The target is UPF0122 protein MCORR_v1c00630 from Entomoplasmataceae, and the sequence used here may be a single domain of it. Its binding site is mostly helical, with a short loop, and mixes charged and polar side chains with patches of hydrophobic surface.

Target sequence: MMKNRVEKNIEISKLFDCYKNLLTDKQVEYFELYFAEDLSFQEIADEKSISKTAVHDAINKIINILKDLESKLKLSEKKEKINLLLNQYESDNSKINEILQKIKEIN

The starting design is a 93-residue minibinder: LSGLSREEKIRVLKRAIASLKRAVRRAKERHERMLARIDREEAALGAGMSPAERAKIKQDRKDDKYYFGLDMQNFNDKIARNRELLREVEAES

In silico complex, binder last:
């Protein structure tokens, strides 16, 4: 079931963080202009000297690539599950917490 | 963001909301400028406008409305999310 639009935006940003190294530099730039810098389609179109349709198509292609990667690799899902487990084992024991922190750094 | 104090989280979220509100204002201003630009193009073509030119004007207005709508949806969704997070952080002791 599709939740509200706010949850959709959070999901795509998590996918980007997981997979941005598999995107081209140009694709990373388009994603960051729209989702991180909060530029409108018109602003990006003006910056790149292309149509708003071309901007929309580029961003949709990136979203579809990210969703396809997640459907096959599930790295974002696995990362969240590991983080939930790590949070479950938080402890007053400093040695245990050091180990948990090192695992979080890898994750 | 993890590792921030409650007060730091509040400042970050309020700053993000303010930045998004500025993005909304910029998008509205560009939308109005685009509508004015299309109106001027239509006026310059006048009664002698070809069917192809008329279709382009109609399509340009349709595109502007559609993408402006997507922009507003994106920005307003982000504002709502940040306001929700801010309420959650402010409710923490």
């Amino acid at each position: 079931m599709m939740k509200n639009r706010v949850e959709k935006n959070i999901e795509i940003s998590k996918l980007f963080d997981c997979y941005k190294n598999l995107l081209t530099d140009k694709q990373v730039e388009y994603f960051e202009l729209y989702f991180a810098e909060d530029l409108s389609f018109q602003e990006i179109a003006d910056e790149k000297s292309i149509s708003k349709t071309a901007v929309h198509d580029a961003i949709n292609k990136i979203i579809n690539i990210l969703k396809d990667l997640e459907s096959k690799l599930k790295l974002s899902e696995k990362k969240e599950k590991i983080n939930l487990l790590l949070n479950q084992y938080e402890s007053d024991n400093s040695k245990i917490n050091e180990i948990l922190q090192k695992i979080k750094e890898i994750n | 963001l993890s590792g921030l104090s409650r007060e730091e989280k509040i400042r970050v979220l309020k700053r993000a909301i303010a930045s998004l509100k500025r993005a909304v204002r910029r998008a509205k201003e560009r939308h109005e400028r685009m509508l004015a630009r299309i109106d001027r193009e239509e006026a310059a073509l006048g009664a002698g406008m070809s069917p192809a030119e008329r279709a382009k004007i109609k399509q340009d207005r349709k595109d502007d409305k559609y993408y402006f709508g997507l922009d507003m949806q994106n920005f307003n969704d982000k504002i709502a999310r940040n306001r929700e997070l801010l309420r959650e952080v402010e409710a923490e002791s």

The binder's first helix lies along target loop residue D38 and the nearby Q42, E43 and D46. Its second helix runs from target F41, K52 and H56 across to R5, V6 and I10. All structures and binding effects described here are computed, and only experiments could confirm them. Each step makes one substitution in the current lead, the best design so far, and is judged against it.

The first step is M34E, in the binder's first helix, and predicted affinity rises. The methionine only grazes target Q42 and K52, whereas glutamate forms a salt bridge with K52. Pairing with this lysine appears to outweigh the loss of a bridge between binder R30 and target E43. The M34E variant becomes the current lead.

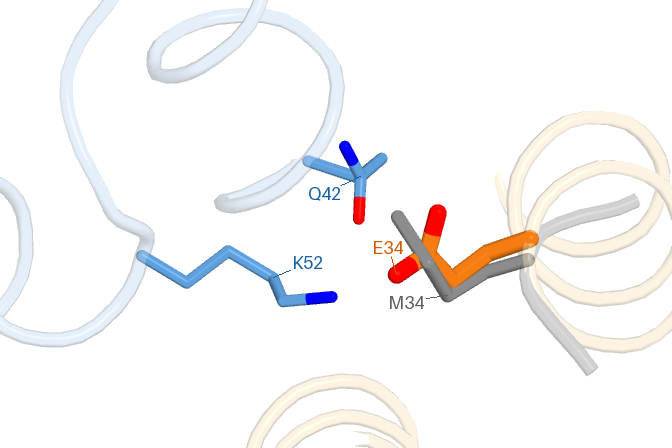
Binder substitution M34E beside target Q42 and K52, with the old side chain gray, the new one orange and target residues blue. Only one of the repeated predictions is pictured each time, with dashes for its possible hydrogen bonds; the discussion ignores those that don't recur across predictions.

With R26Y, in the same helix, predicted affinity falls sharply. The arginine hydrogen-bonds to the backbone of target D38 and lies against E43, forming a salt bridge with it. Tyrosine has no positive charge to offer this acidic patch, a likely reason why the variant has no reliable modelled placement. R26 stays.

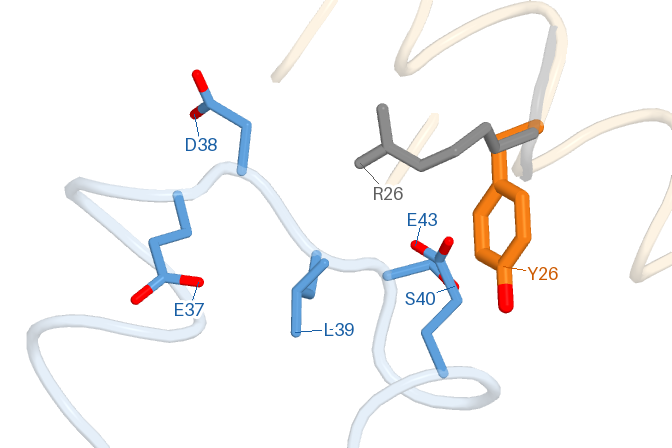
R26Y laid onto the lead's pose, near target D38 and E43.

F75N, in the binder's second helix, comes out far behind in the prediction. The phenylalanine rests against target D38, and with asparagine the binding geometry becomes uncertain. A small polar amide probably cannot replace the broad surface that the ring presents to the loop.

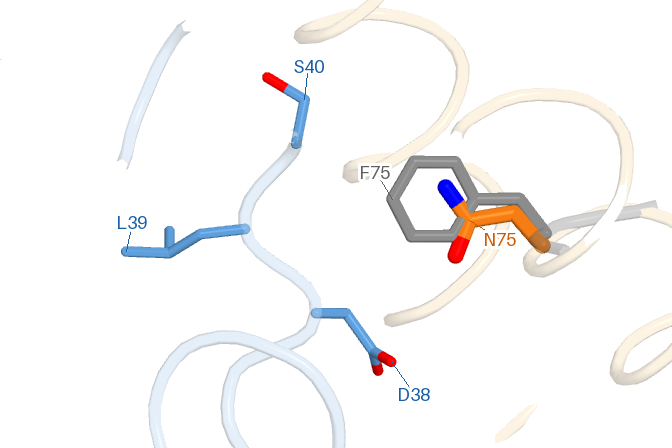
F75N laid onto the lead's pose, beside target D38, L39 and S40.

L20I, in the first helix, leaves predicted affinity essentially unchanged. Leucine sits against target D38, while its β-branched isomer hardly reaches it. This particular contact seems to contribute little, and the current lead keeps L20.

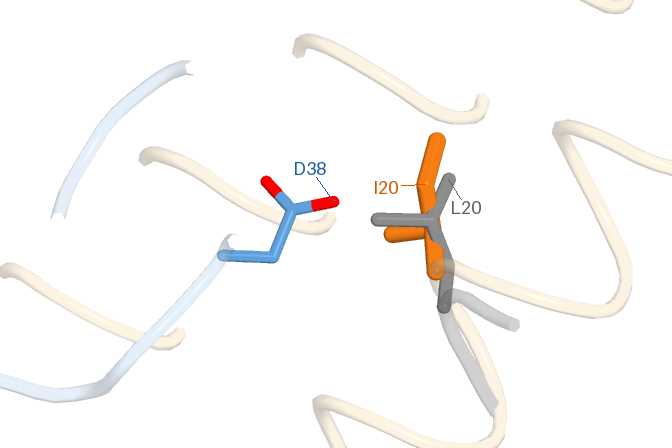
L20I beside target D38.

The next step, A27I, brings a steep fall in predicted affinity. This first-helix alanine just brushes target S40, and the isoleucine variant cannot be placed with confidence. A light contact need not mean spare room: the helix may pass too close to the loop to admit a larger side chain.

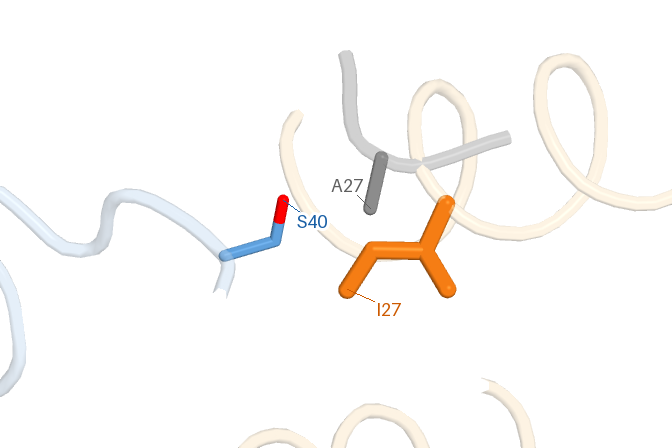
A27I beside target S40.

L70N, in the second helix, also puts the design far behind in the prediction. Leucine makes a hydrophobic contact with target F41, and no dependable complex emerges with asparagine. The two side chains are broadly similar in shape, which suggests that the target's ring needs a nonpolar neighbour here.

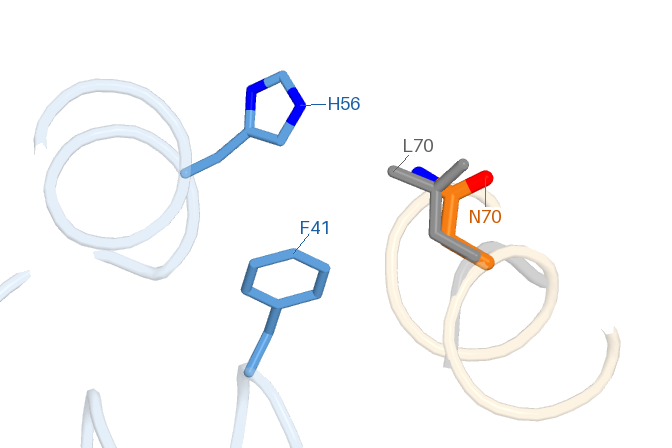
L70N laid onto the lead's pose, with target F41 and H56.

When binder position 27 is revisited with A27D, predicted affinity again falls a long way. Alanine's slight contact with target S40 gives way to an uncertain binding mode. Negative charge near an acidic surface may add a penalty, but since both isoleucine and aspartate fare badly, size is the simplest shared explanation.

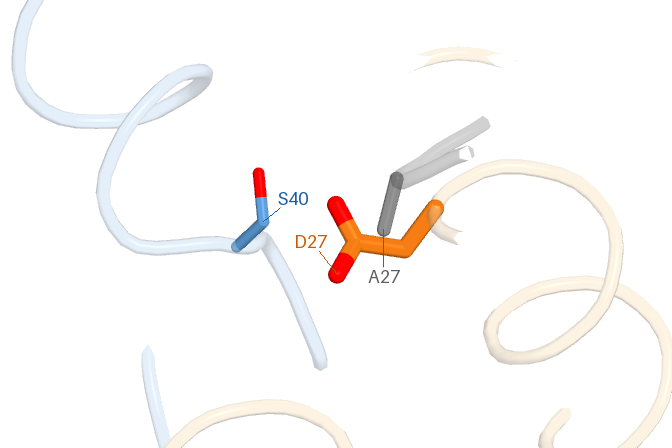
A27D beside target S40.

The F75L variant comes out behind in the prediction by a large margin. Leucine preserves hydrophobic character where the ring meets target D38, yet this binder has no convincing placement either. Taken with F75N, the result implies that the size or flat shape of phenylalanine matters.

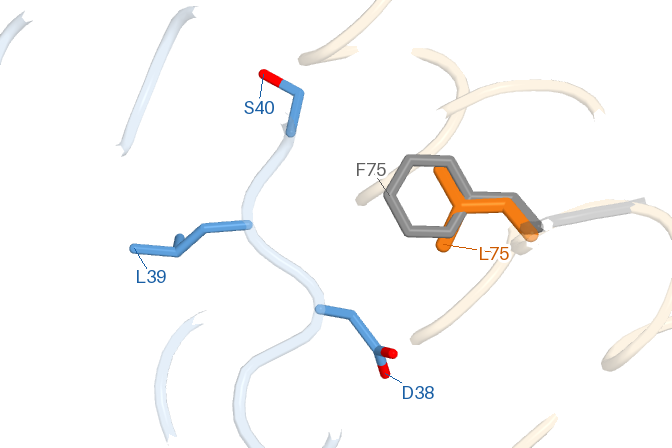
F75L laid onto the lead's pose, beside target D38, L39 and S40.

With R26F, predicted affinity falls heavily. Phenylalanine can reproduce neither the hydrogen bond to the backbone of target D38 nor the salt bridge with E43, and the complex is left poorly defined. Both aromatic replacements thus point to a need for arginine's charged, hydrogen-bonding tip. The current lead still carries only M34E.

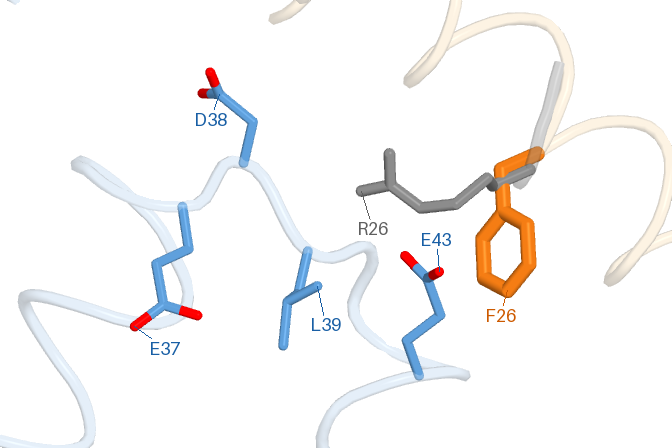
R26F laid onto the lead's pose, near target D38 and E43.

D64W, in the second helix, comes out far behind in the prediction. Aspartate forms a salt bridge with target K52, but with tryptophan the binder shifts and the new ring only skims target I10. Binder R26 and R30 no longer lie against target E43, and binder E34 loses its bridge to K52. The cost probably reflects this wider displacement by a bulky ring more than the loss of aspartate's own bridge.

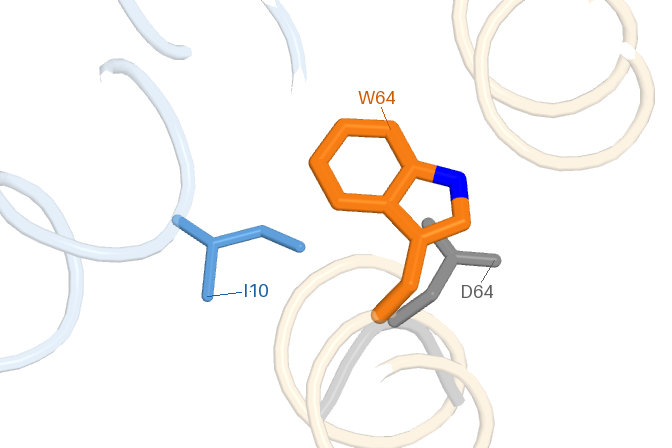
D64W near target I10, with the earlier binder laid onto the new pose.

With R81Y, farther along the second helix, predicted affinity rises. Both side chains lie against target V6 and I10, and an aromatic ring plausibly suits this hydrophobic pair better than a charged arginine does. Neighbouring contacts change too and may contribute: binder D77 and A80 come to rest on target M2, while D77 gives up its packing against target R5 and V6. Binder D64 also loses its bridge to target K52. R81Y joins M34E in the current lead.

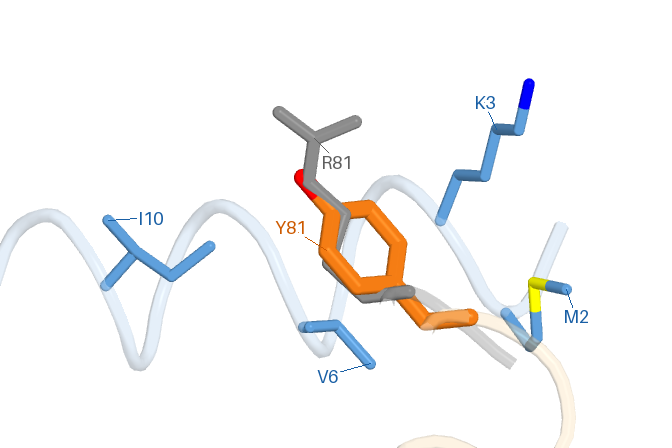
R81Y among target M2, K3, V6 and I10.

A80L comes out about level in the prediction. Alanine at this second-helix position already touches target M2, and leucine does the same. The extra bulk is tolerated but finds no new partner, so A80 is retained.

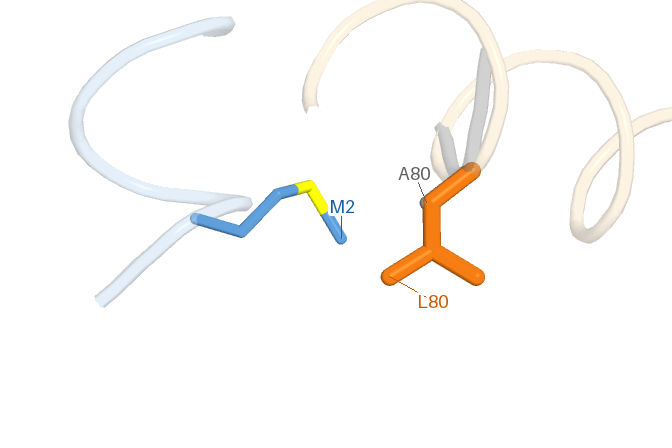
A80L beside target M2.

Y67F leaves predicted affinity much as it was. Either ring, projecting from the second helix, nestles among target F41, K52, T53 and H56, but only tyrosine hydrogen-bonds to T53. Since removing the hydroxyl makes so little difference, the ring seems to do most of the work. The current lead keeps Y67.

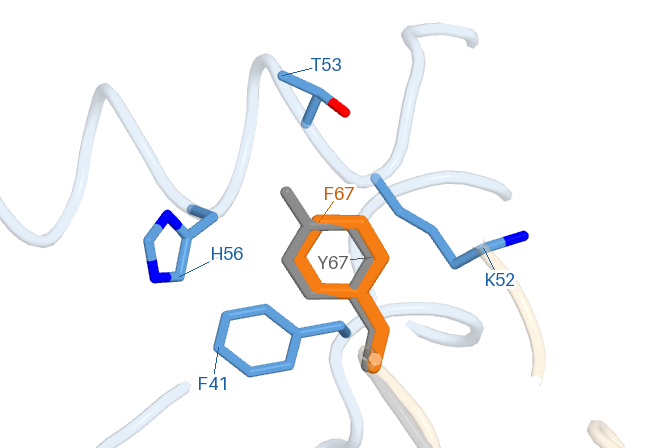
Y67F among target F41, K52, T53 and H56.

D71N makes predicted affinity fall steeply. This second-helix aspartate sits against target S40 and F41 and hydrogen-bonds to the F41 backbone, whereas the asparagine variant yields no trustworthy arrangement. Backbone NH groups at the start of a helix, where F41 lies, are good partners for a carboxylate. A neutral amide of nearly the same shape is probably a much poorer match.

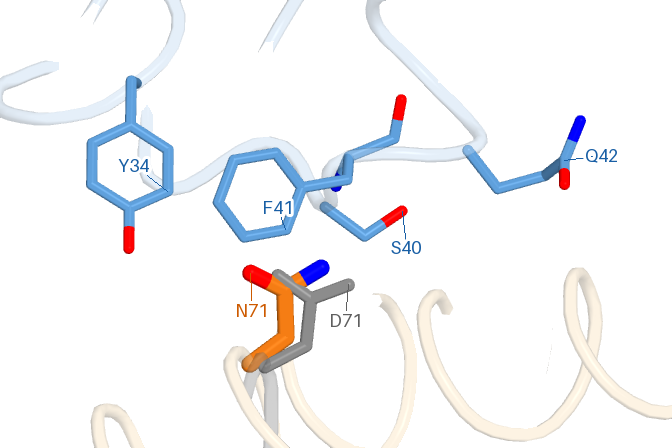
D71N laid onto the lead's pose, with target Y34, S40, F41 and Q42.

D77P lands far behind the current lead in the prediction. Aspartate touches target M2 and forms a salt bridge with R5, while proline makes only glancing contact with R5 and V6. Packing is also lost between binder E34 and target Q42, binder D71 and target F41, and binder A80 and target M2. Proline lacks the backbone NH that a helix uses, so distortion of the second helix could explain such widespread changes.

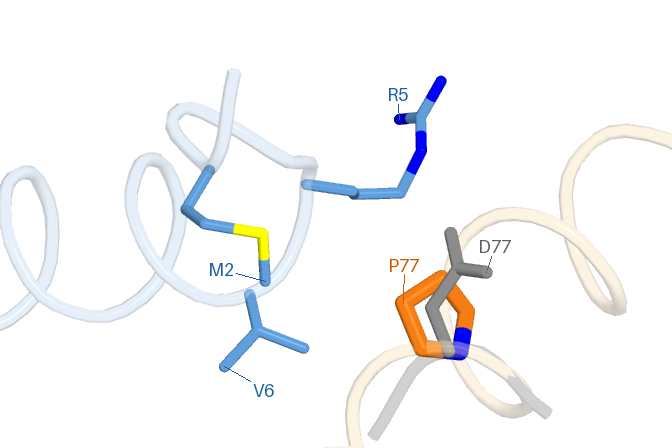
D77P near target M2, R5 and V6.

With E34D, predicted affinity falls. Glutamate lies along target Q42 and bridges to K52, but aspartate, one methylene shorter, scarcely meets Q42 and makes no bridge. Other contacts are traded, including a new hydrogen bond from binder Q73 to target R5 and lost packing between binder D71 and target F41. The charge apparently helps only when the side chain can reach its partner, and E34 stays.

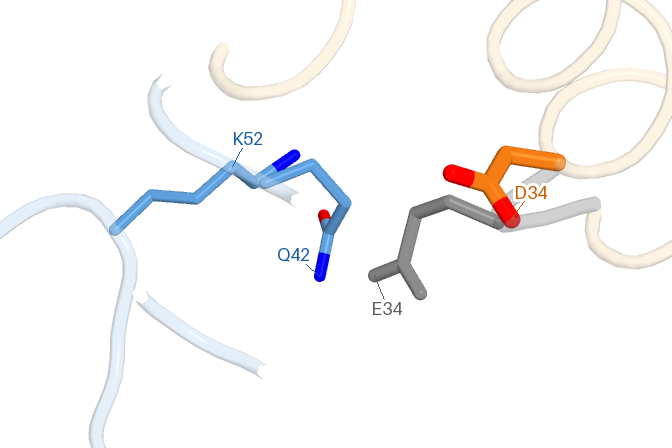
E34D beside target Q42 and K52.

A23Y, in the first helix, comes out a long way behind in the prediction. Alanine lies just within reach of target D38, and with tyrosine the model settles on no clear binding mode. As at binder position 27, one helical turn away, there is probably too little room for a large side chain.

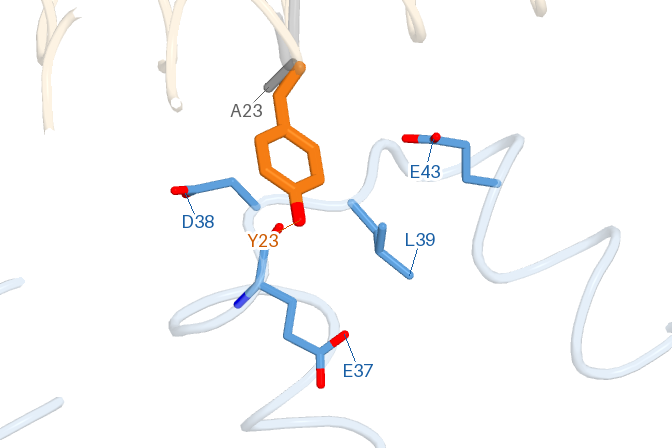
A23Y laid onto the lead's pose, near target E37, D38, L39 and E43.

E34F comes out roughly even with the current lead in the prediction. The ring keeps the contact with target Q42 but cannot form the salt bridge, and binder D64 now meets target K52 and pairs with it instead. This may compensate for the loss, suggesting that position 34 can do without a charge if Q42 is covered and K52 has another partner. The substitution is not carried forward.

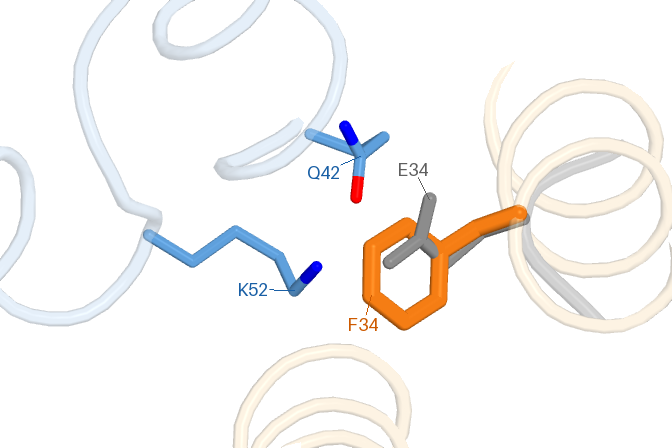
E34F beside target Q42 and K52.

The best design of the series carries M34E and R81Y. It comes out far ahead of the start in the prediction, and its interface is modelled with confidence.

Final sequence: LSGLSREEKIRVLKRAIASLKRAVRRAKERHERELARIDREEAALGAGMSPAERAKIKQDRKDDKYYFGLDMQNFNDKIAYNRELLREVEAES

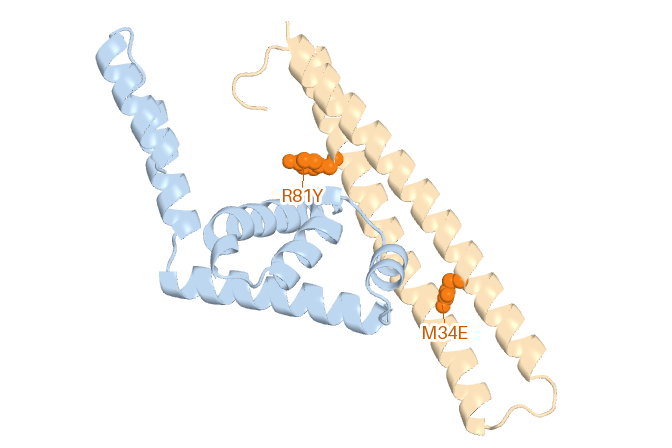
The final complex, with the target pale blue, the binder pale orange and the substituted side chains E34 and Y81 as orange spheres.

The predictions favor a binder that closely matches the target's loop and the start of the following helix. Binder R26 supplies a positive, hydrogen-bonding group for target D38 and E43, and binder D71 a carboxylate for the backbone of target F41. Binder L70 gives that residue's ring a nonpolar neighbour, F75 presents an aromatic face to the loop, and alanines at 23 and 27 appear to allow a close approach.

Around this centre, the predictions favor tyrosine over arginine at binder position 81, against target V6 and I10, and either glutamate or phenylalanine at 34, with an acidic partner available for target K52. Tyrosine and phenylalanine serve about equally at binder position 67, and positions 20 and 80 tolerate the aliphatic exchanges tried. The changes to avoid are added bulk at 23, 27 or 64, aromatic rings at 26, asparagine at 70 or 71, smaller side chains at 75, a shortened acid at 34, and proline at 77.